# Tuning a minibinder against an HxlR-type helix-turn-helix protein

Target, an HTH hxlR-type domain-containing protein from unclassified Theionarchaea: MEDKDIREFHKVLGLTATVDILKSIEQGKGQYKDFLQIAGVAIINRRIRQLIDIRIIEHHFEREHKRREWYTLTKKGKRVVKAINRLEEAFQKE

Starting binder, 75 residues: SYVVKRIEARGLAFELMKDDEGRYFVDMKLTVPLDEVEVDFNDLAGDIWEYATPEYDDLDEALRAFEEWVRRILQ

The predicted pose of the binder on its target:
Amino acid sequence: MEDKDIREFHKVLGLTATVDILKSIEQGKGQYKDFLQIAGVAIINRRIRQLIDIRIIEHHFEREHKRREWYTLTKKGKRVVKAINRLEEAFQKE
Amino acid sequence: SYVVKRIEARGLAFELMKDDEGRYFVDMKLTVPLDEVEVDFNDLAGDIWEYATPEYDDLDEALRAFEEWVRRILQ
Repeated sequence: MEDKDIREFHKVLGLTATVDILKSIEQGKGQYKDFLQIAGVAIINRRIRQLIDIRIIEHHFEREHKRREWYTLTKKGKRVVKAINRLEEAFQKE
Repeated sequence: SYVVKRIEARGLAFELMKDDEGRYFVDMKLTVPLDEVEVDFNDLAGDIWEYATPEYDDLDEALRAFEEWVRRILQ
């Protein structure tokens, strides 16, 4: 179970658009339209489903005031993005 | 994944893709900034947000789906 989750995480992390979508959400650009500047509809939808399934992001929908949809990082997601940033810094440092 | 067929119109690109496992799917991308797209996204909202990404083993079936997607969005 836990090994399967880690394998899926590694797979998803390496797929097109994953890190860009996560960073977009971290920067407060978590609406679907924000992701259209990163990738096509098919890729975005696949990544969103994958990231929700491994509990990195969550979907919010509000109908009462306006029809609004947006995505946020979970507590796990925030830790993961922070680690990604540190990993990238380690790679870039000479 | 790679592009088998592409049609561009009104600030959009429709692409028939083949993934690394040999299956086909249709994708749609912006080719201009979002505010320059010549399609009303209010009309597209259901198709975009709830678009299932069907995969096809058969190229002819994928091509028919591709052509239907293009026709539906561009009318």

The site centres on the target's stretch from Y32 to R47, where a loop containing G40 runs between helices. The binder's third strand lies against target G40, V41 and A42, while its loops and first helix reach surrounding residues, including Y32, L36, R46 and E69.

All structures and binding changes here are computed, and none has been checked by measurement. Each step mutates the parent, meaning the best design so far, and is compared with it.

## Step 1: K29R + W49R

Binder K29, in the third strand, rests on target G40, and the loop residue W49 lies against target Y32 and E69. What happens when both become arginine?

Prediction: The double mutant is predicted to bind more tightly and becomes the parent. R49 keeps both of the tryptophan's partners and adds a salt bridge with E69, while R29 only grazes target I38, A39 and G40. The new charge pair is a plausible reason, but neither mutation is tested alone.

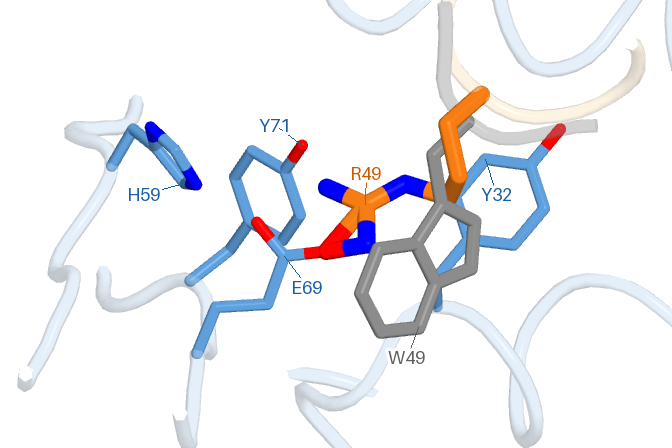
W49R near target Y32, H59, E69 and Y71, with the old side chain gray, the new one orange and target residues blue. Only one of the repeated predictions is pictured each time, with dashes for its possible hydrogen bonds; some don't hold up in repeat predictions, and the text doesn't count them.

## Step 2: T53I

Binder T53, in a loop, touches target A42 and R46 and hydrogen-bonds to the latter. How does nonpolar isoleucine compare?

Prediction: Predicted binding is about the same, so the parent stays. I53 keeps A42 but, lacking a hydroxyl, gives up the bond to R46. That bond seems to contribute little.

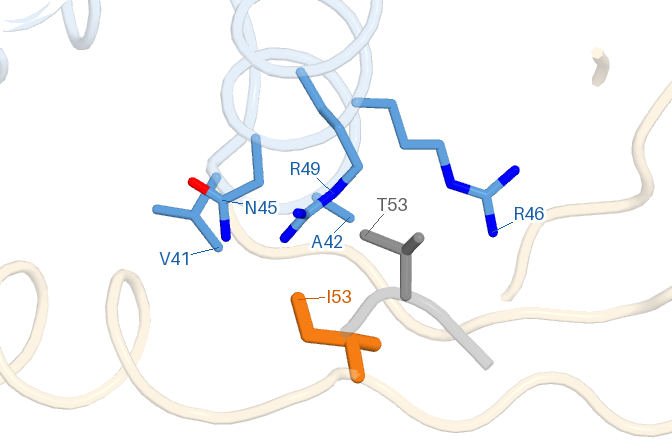
T53I near target V41, A42, N45, R46 and R49.

## Step 3: F25S

The ring of binder F25, in the third strand, sits against target A42 and R46. What does shrinking it to serine do?

Prediction: The variant is expected to bind about as well as the parent and is not kept. S25 has no lasting contact with the target, but the binder shifts, bringing its M28 against target L36 and V41 and its L30 against Q37. These contacts may offset the missing ring.

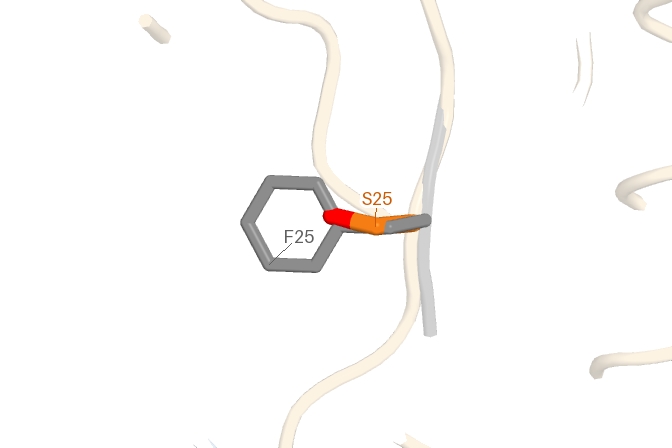
F25S, with the old binder laid onto the new pose and no target residue near enough to draw.

## Step 4: F25W

Does enlarging binder F25 to tryptophan change how it works against target A42 and R46?

Prediction: Computed binding hardly moves, and F25 stays. W25 merely brushes A42. With both a smaller and a larger residue tolerated, this position probably does not occupy a close-fitting pocket.

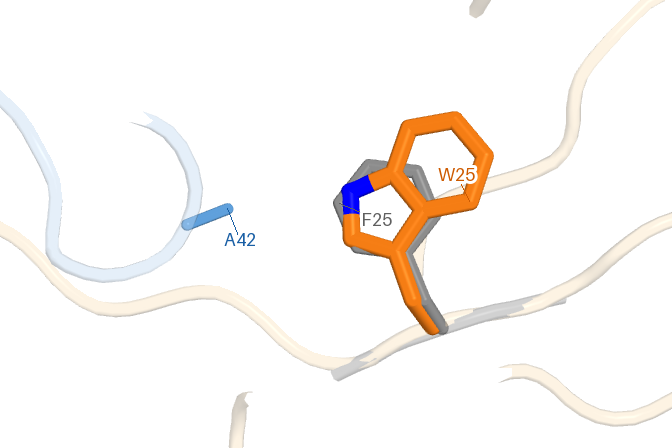
F25W near target A42, with the old binder laid onto the new pose.

## Step 5: D27M

Binder D27, also in the third strand, lies against target G40 and A42 and hydrogen-bonds to the backbone of V41 and A42. What follows from putting methionine here?

Prediction: The mutant is predicted to bind far more weakly and is dropped. No reliable bound structure emerges. Backbone NH groups at the start of a helix lack partners within that helix, and aspartate is well suited to capping them. Methionine probably cannot serve the target's helix in this way.

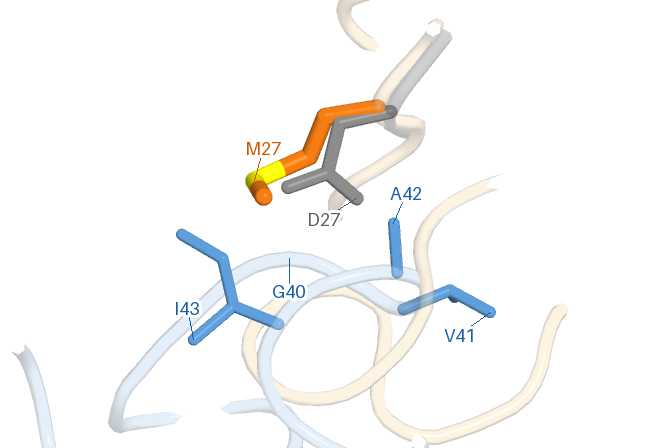
D27M near target G40, V41, A42 and I43, with the variant laid onto the parent's pose.

## Step 6: D27Y

Tyrosine carries a hydroxyl that can form hydrogen bonds. How does it fare in place of binder D27, against the backbone of target V41 and A42?

Prediction: Far weaker binding is predicted, with no dependable placement on the target, so D27 remains. The hydroxyl is uncharged and sits at the far end of a bulky ring, probably too distant to take over from the short carboxylate.

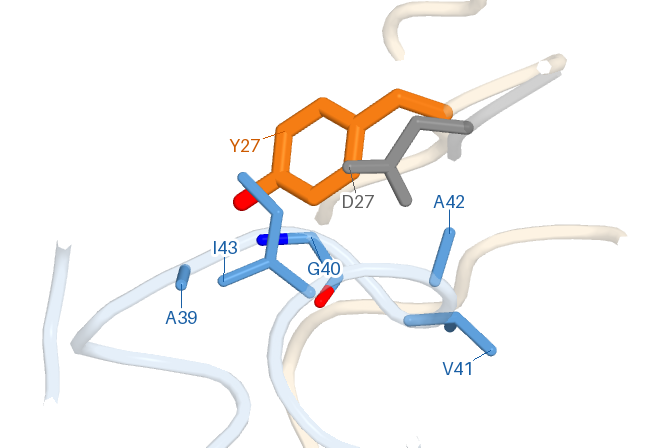
D27Y near target A39, G40, V41, A42 and I43, with the variant laid onto the parent's pose.

## Step 7: L30G

Further along the third strand, binder L30 leans on target L36. What if glycine removes the side chain?

Prediction: This variant is expected to bind much more weakly and is discarded. Its position on the target becomes uncertain. Glycine offers L36 no hydrophobic side chain and also tends to destabilize strands, so both the interface and the binder's fold may suffer.

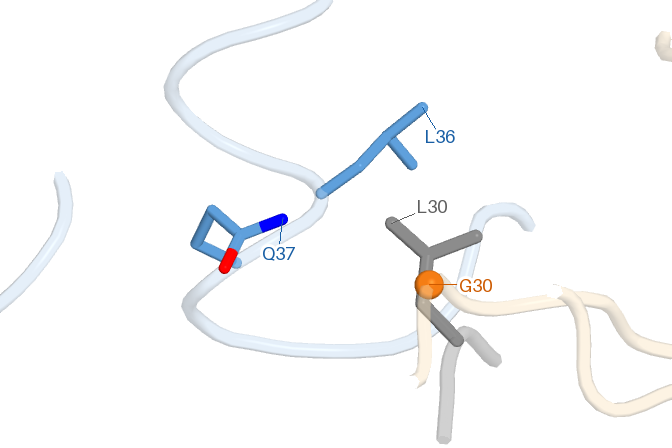
L30G near target L36 and Q37.

## Step 8: D27V

Valine is close to aspartate in size and favors strands. What is its effect at binder D27, which bonds to the backbone of target V41 and A42?

Prediction: The model has it binding far more weakly, without a trustworthy pose, and the parent stands. Methionine, tyrosine and valine differ widely in shape but all lack a carboxylate, which points to that group as the requirement.

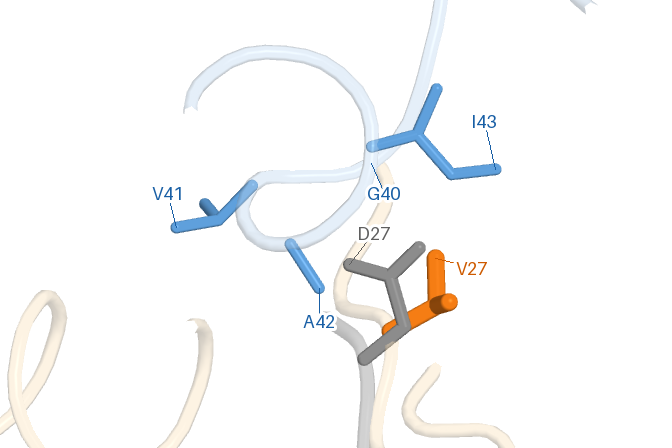
D27V near target G40, V41, A42 and I43, with the variant laid onto the parent's pose.

## Step 9: L30V

Binder L30 meets target L36 in a hydrophobic contact. How does valine, one carbon shorter, compare?

Prediction: L30V is predicted to bind more weakly, though the loss is milder than with glycine, and L30 stays. V30 still touches L36, but binder F25 and E55 no longer rest against target R46, and Y51 leaves A42. Leucine's reach may help seat the whole strand.

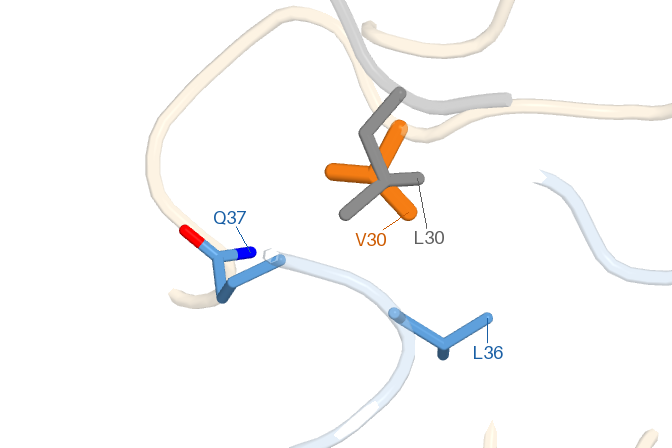
L30V near target L36 and Q37.

## Step 10: D27W + R49Y

Binder D27 bonds to the backbone of target V41 and A42, while R49 lies on target Y32 and pairs with E69. What happens when both become aromatic?

Prediction: The pair is computed to bind far more weakly, yields no reliable complex and is not kept. Given the other D27 mutations, losing the aspartate could explain this by itself, so the effect of R49Y is unknown.

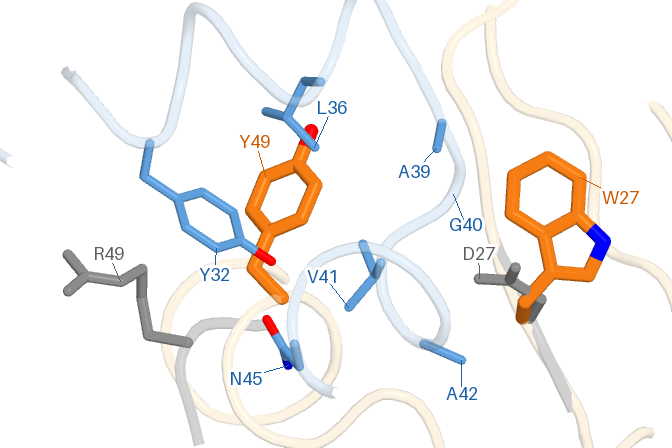
D27W + R49Y near target Y32, L36, A39, G40, V41, A42 and N45, with the variant laid onto the parent's pose.

## Step 11: F41L

Binder F41, in the first helix, presses on target L36. What comes of exchanging the ring for leucine?

Prediction: F41L is predicted to bind more tightly and becomes the new parent. L41 touches target K33 as well as L36. The binder shifts, so that its M28 meets target L36 and V41 and its L30 meets Q37, while a few other contacts lapse. The smaller, more flexible side chain may let the hydrophobic surfaces fit together better.

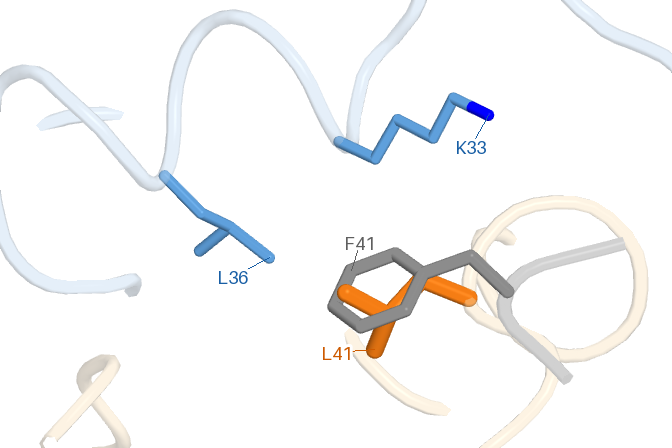
F41L near target K33 and L36, with the old binder laid onto the new pose.

## Step 12: L34R

Binder L34, in a loop, rests on target K33 and Q37, close to the target's acidic D34. What does arginine do here?

Prediction: Weaker binding is predicted, and the parent is retained. R34 forms a salt bridge with D34, hydrogen-bonds to the backbone of K33 and still touches Q37. However, binder M28 loses target L36 and binder L41 loses K33. Polar bonds exposed to water may not repay the disturbed packing.

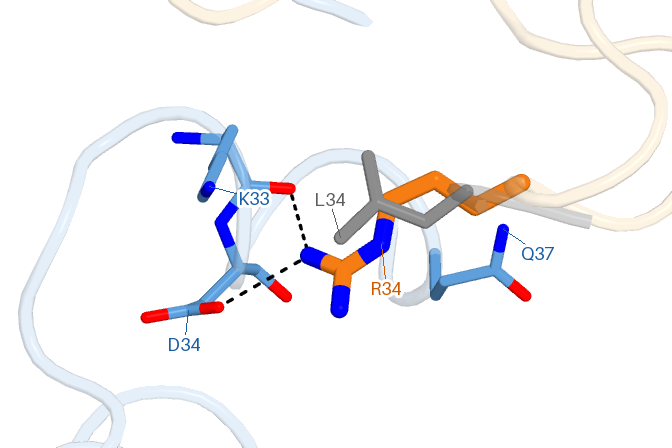
L34R near target K33, D34 and Q37.

## Step 13: V26F

Binder V26 sits in the third strand, between F25 and D27, and makes no lasting contact with the target. What is the effect of phenylalanine?

Prediction: The mutant is expected to bind more tightly and takes over as parent. F26 only skims target A42, but the pose changes. Binder D19 pairs with target R46, E21 pairs with K11 and F25 reaches I43, while M28 and L30 give up some packing. The effect is probably indirect, perhaps through how the ring positions the strand.

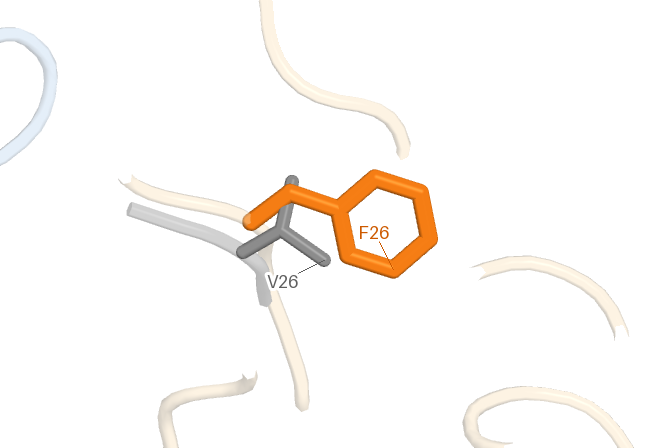
V26F, with the old binder laid onto the new pose and no target residue near enough to draw.

## Step 14: L34R

In this parent, binder L34 lies against target L36. How does arginine fare in the changed setting?

Prediction: It is again predicted to bind more weakly, so L34 stays. R34 pairs with target D34 and touches Q37 but leaves L36. The binder moves, breaking the salt bridges from its D19 and E21. In both parents, arginine seems to gain a charge pair at the expense of hydrophobic fit.

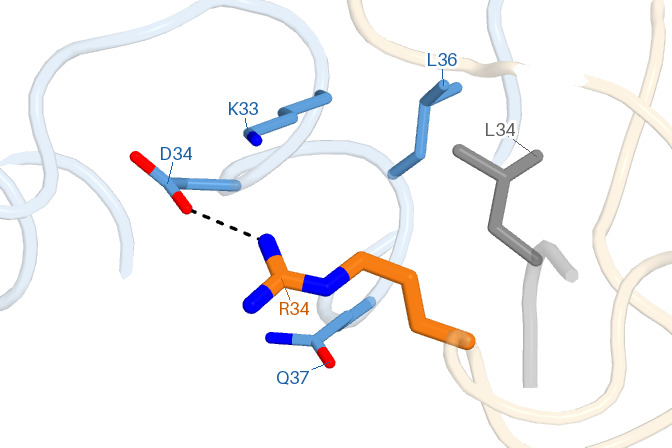
L34R near target K33, D34, L36 and Q37.

## Step 15: E50D

Binder E50, in a loop, makes only glancing contact with target N45. What does shortening it to aspartate do?

Prediction: Modelled binding is essentially unchanged, and the mutation is not adopted. D50 has the same charge and the same faint contact, so the target probably senses little difference.

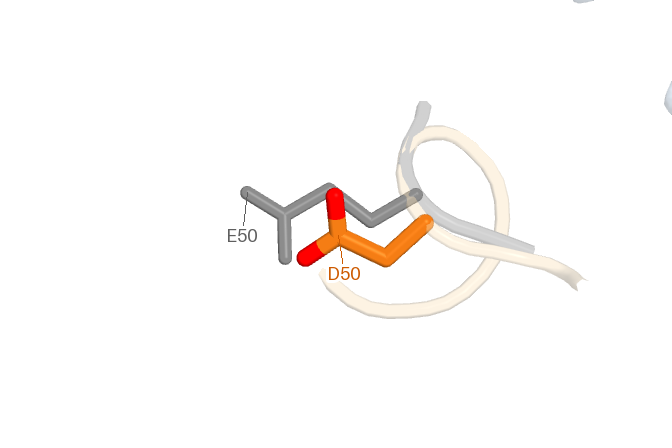
E50D, with no target residue near enough to draw.

## Step 16: F25L

Binder F25 now covers target A42, I43 and R46. How does leucine compare?

Prediction: The two are predicted to bind about equally, and the parent stays. L25 scarcely reaches A42. The binder shifts, losing the D19 and E21 salt bridges while M28 regains target L36 and V41 and L30 regains Q37. The two arrangements appear comparable, so those bridges are unlikely to explain the gain from V26F alone.

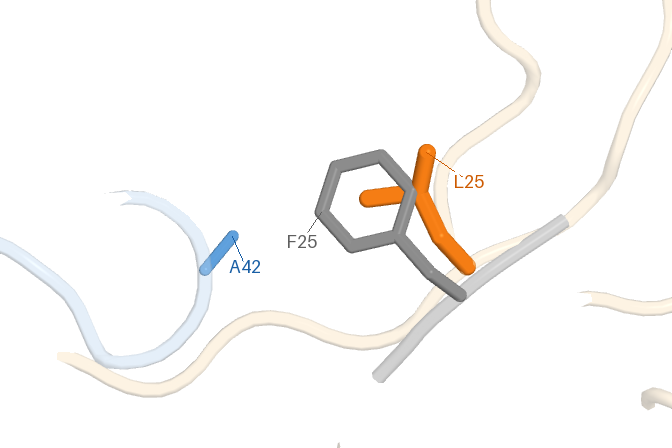
F25L near target A42, with the old binder laid onto the new pose.

## Step 17: T53A

Binder T53 now only brushes target A42 and R46. What happens when it is trimmed to alanine?

Prediction: No clear change in binding is predicted, and T53 is kept. A53 has no stable target contact, and a shift again trades the D19 and E21 salt bridges for packing by M28. Together with T53I, this suggests a permissive position.

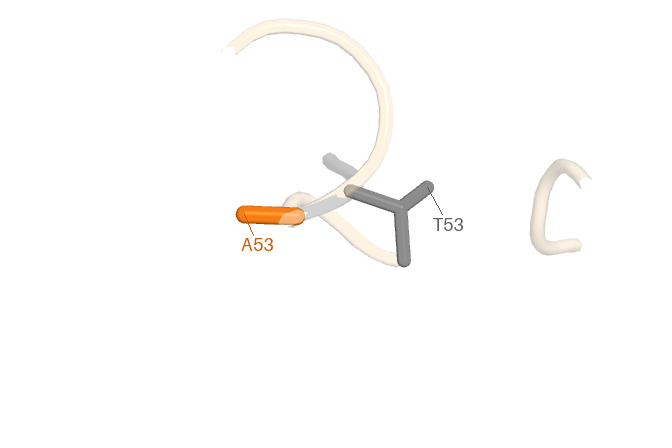
T53A, with the old binder laid onto the new pose and no target residue near enough to draw.

## V26F + K29R + F41L + W49R

The best design overall comes from step 13. It is predicted to bind far more tightly than the starting binder, and its interface is modelled with confidence.

Final sequence: SYVVKRIEARGLAFELMKDDEGRYFFDMRLTVPLDEVEVDLNDLAGDIREYATPEYDDLDEALRAFEEWVRRILQ

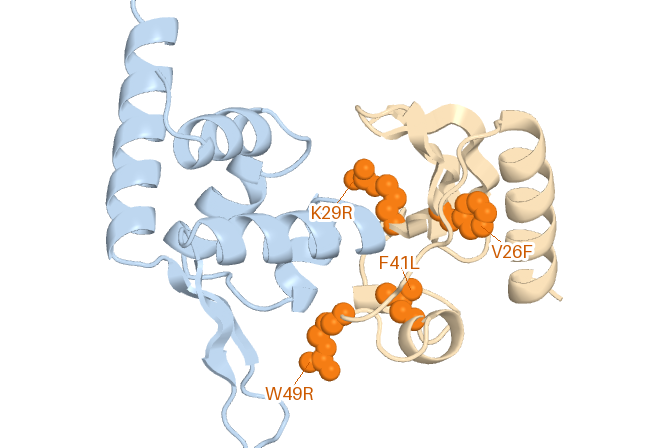
The final complex, with the target pale blue, the binder pale orange and the side chains that differ from the start shown as orange spheres.

## What this target wants

The predictions most strongly favor aspartate at binder position 27, which in the final model hydrogen-bonds to the backbone of target V41, A42 and I43. Beside it, binder M28 bonds backbone to backbone with V41.

Around target L36, they favor leucine at binder positions 30, 34 and 41, while binder I48 and Y51 cover target V41. Phenylalanine is preferred to valine at position 26, despite its slight direct contact. Arginines at 29 and 49 are favored as a pair, with R29 bonding to the backbone of target I38 and R49 pairing with E69.

Binder D19, E21 and E55 complement the target's basic R46 and K11, although the D19 and E21 bridges can be traded for packing at little predicted cost. Positions 25, 50 and 53 tolerate the mutations tried.

The changes to avoid, on these predictions, are a hydrophobic or aromatic residue at 27, a shorter side chain at 30, and arginine at 34, even though it forms a salt bridge.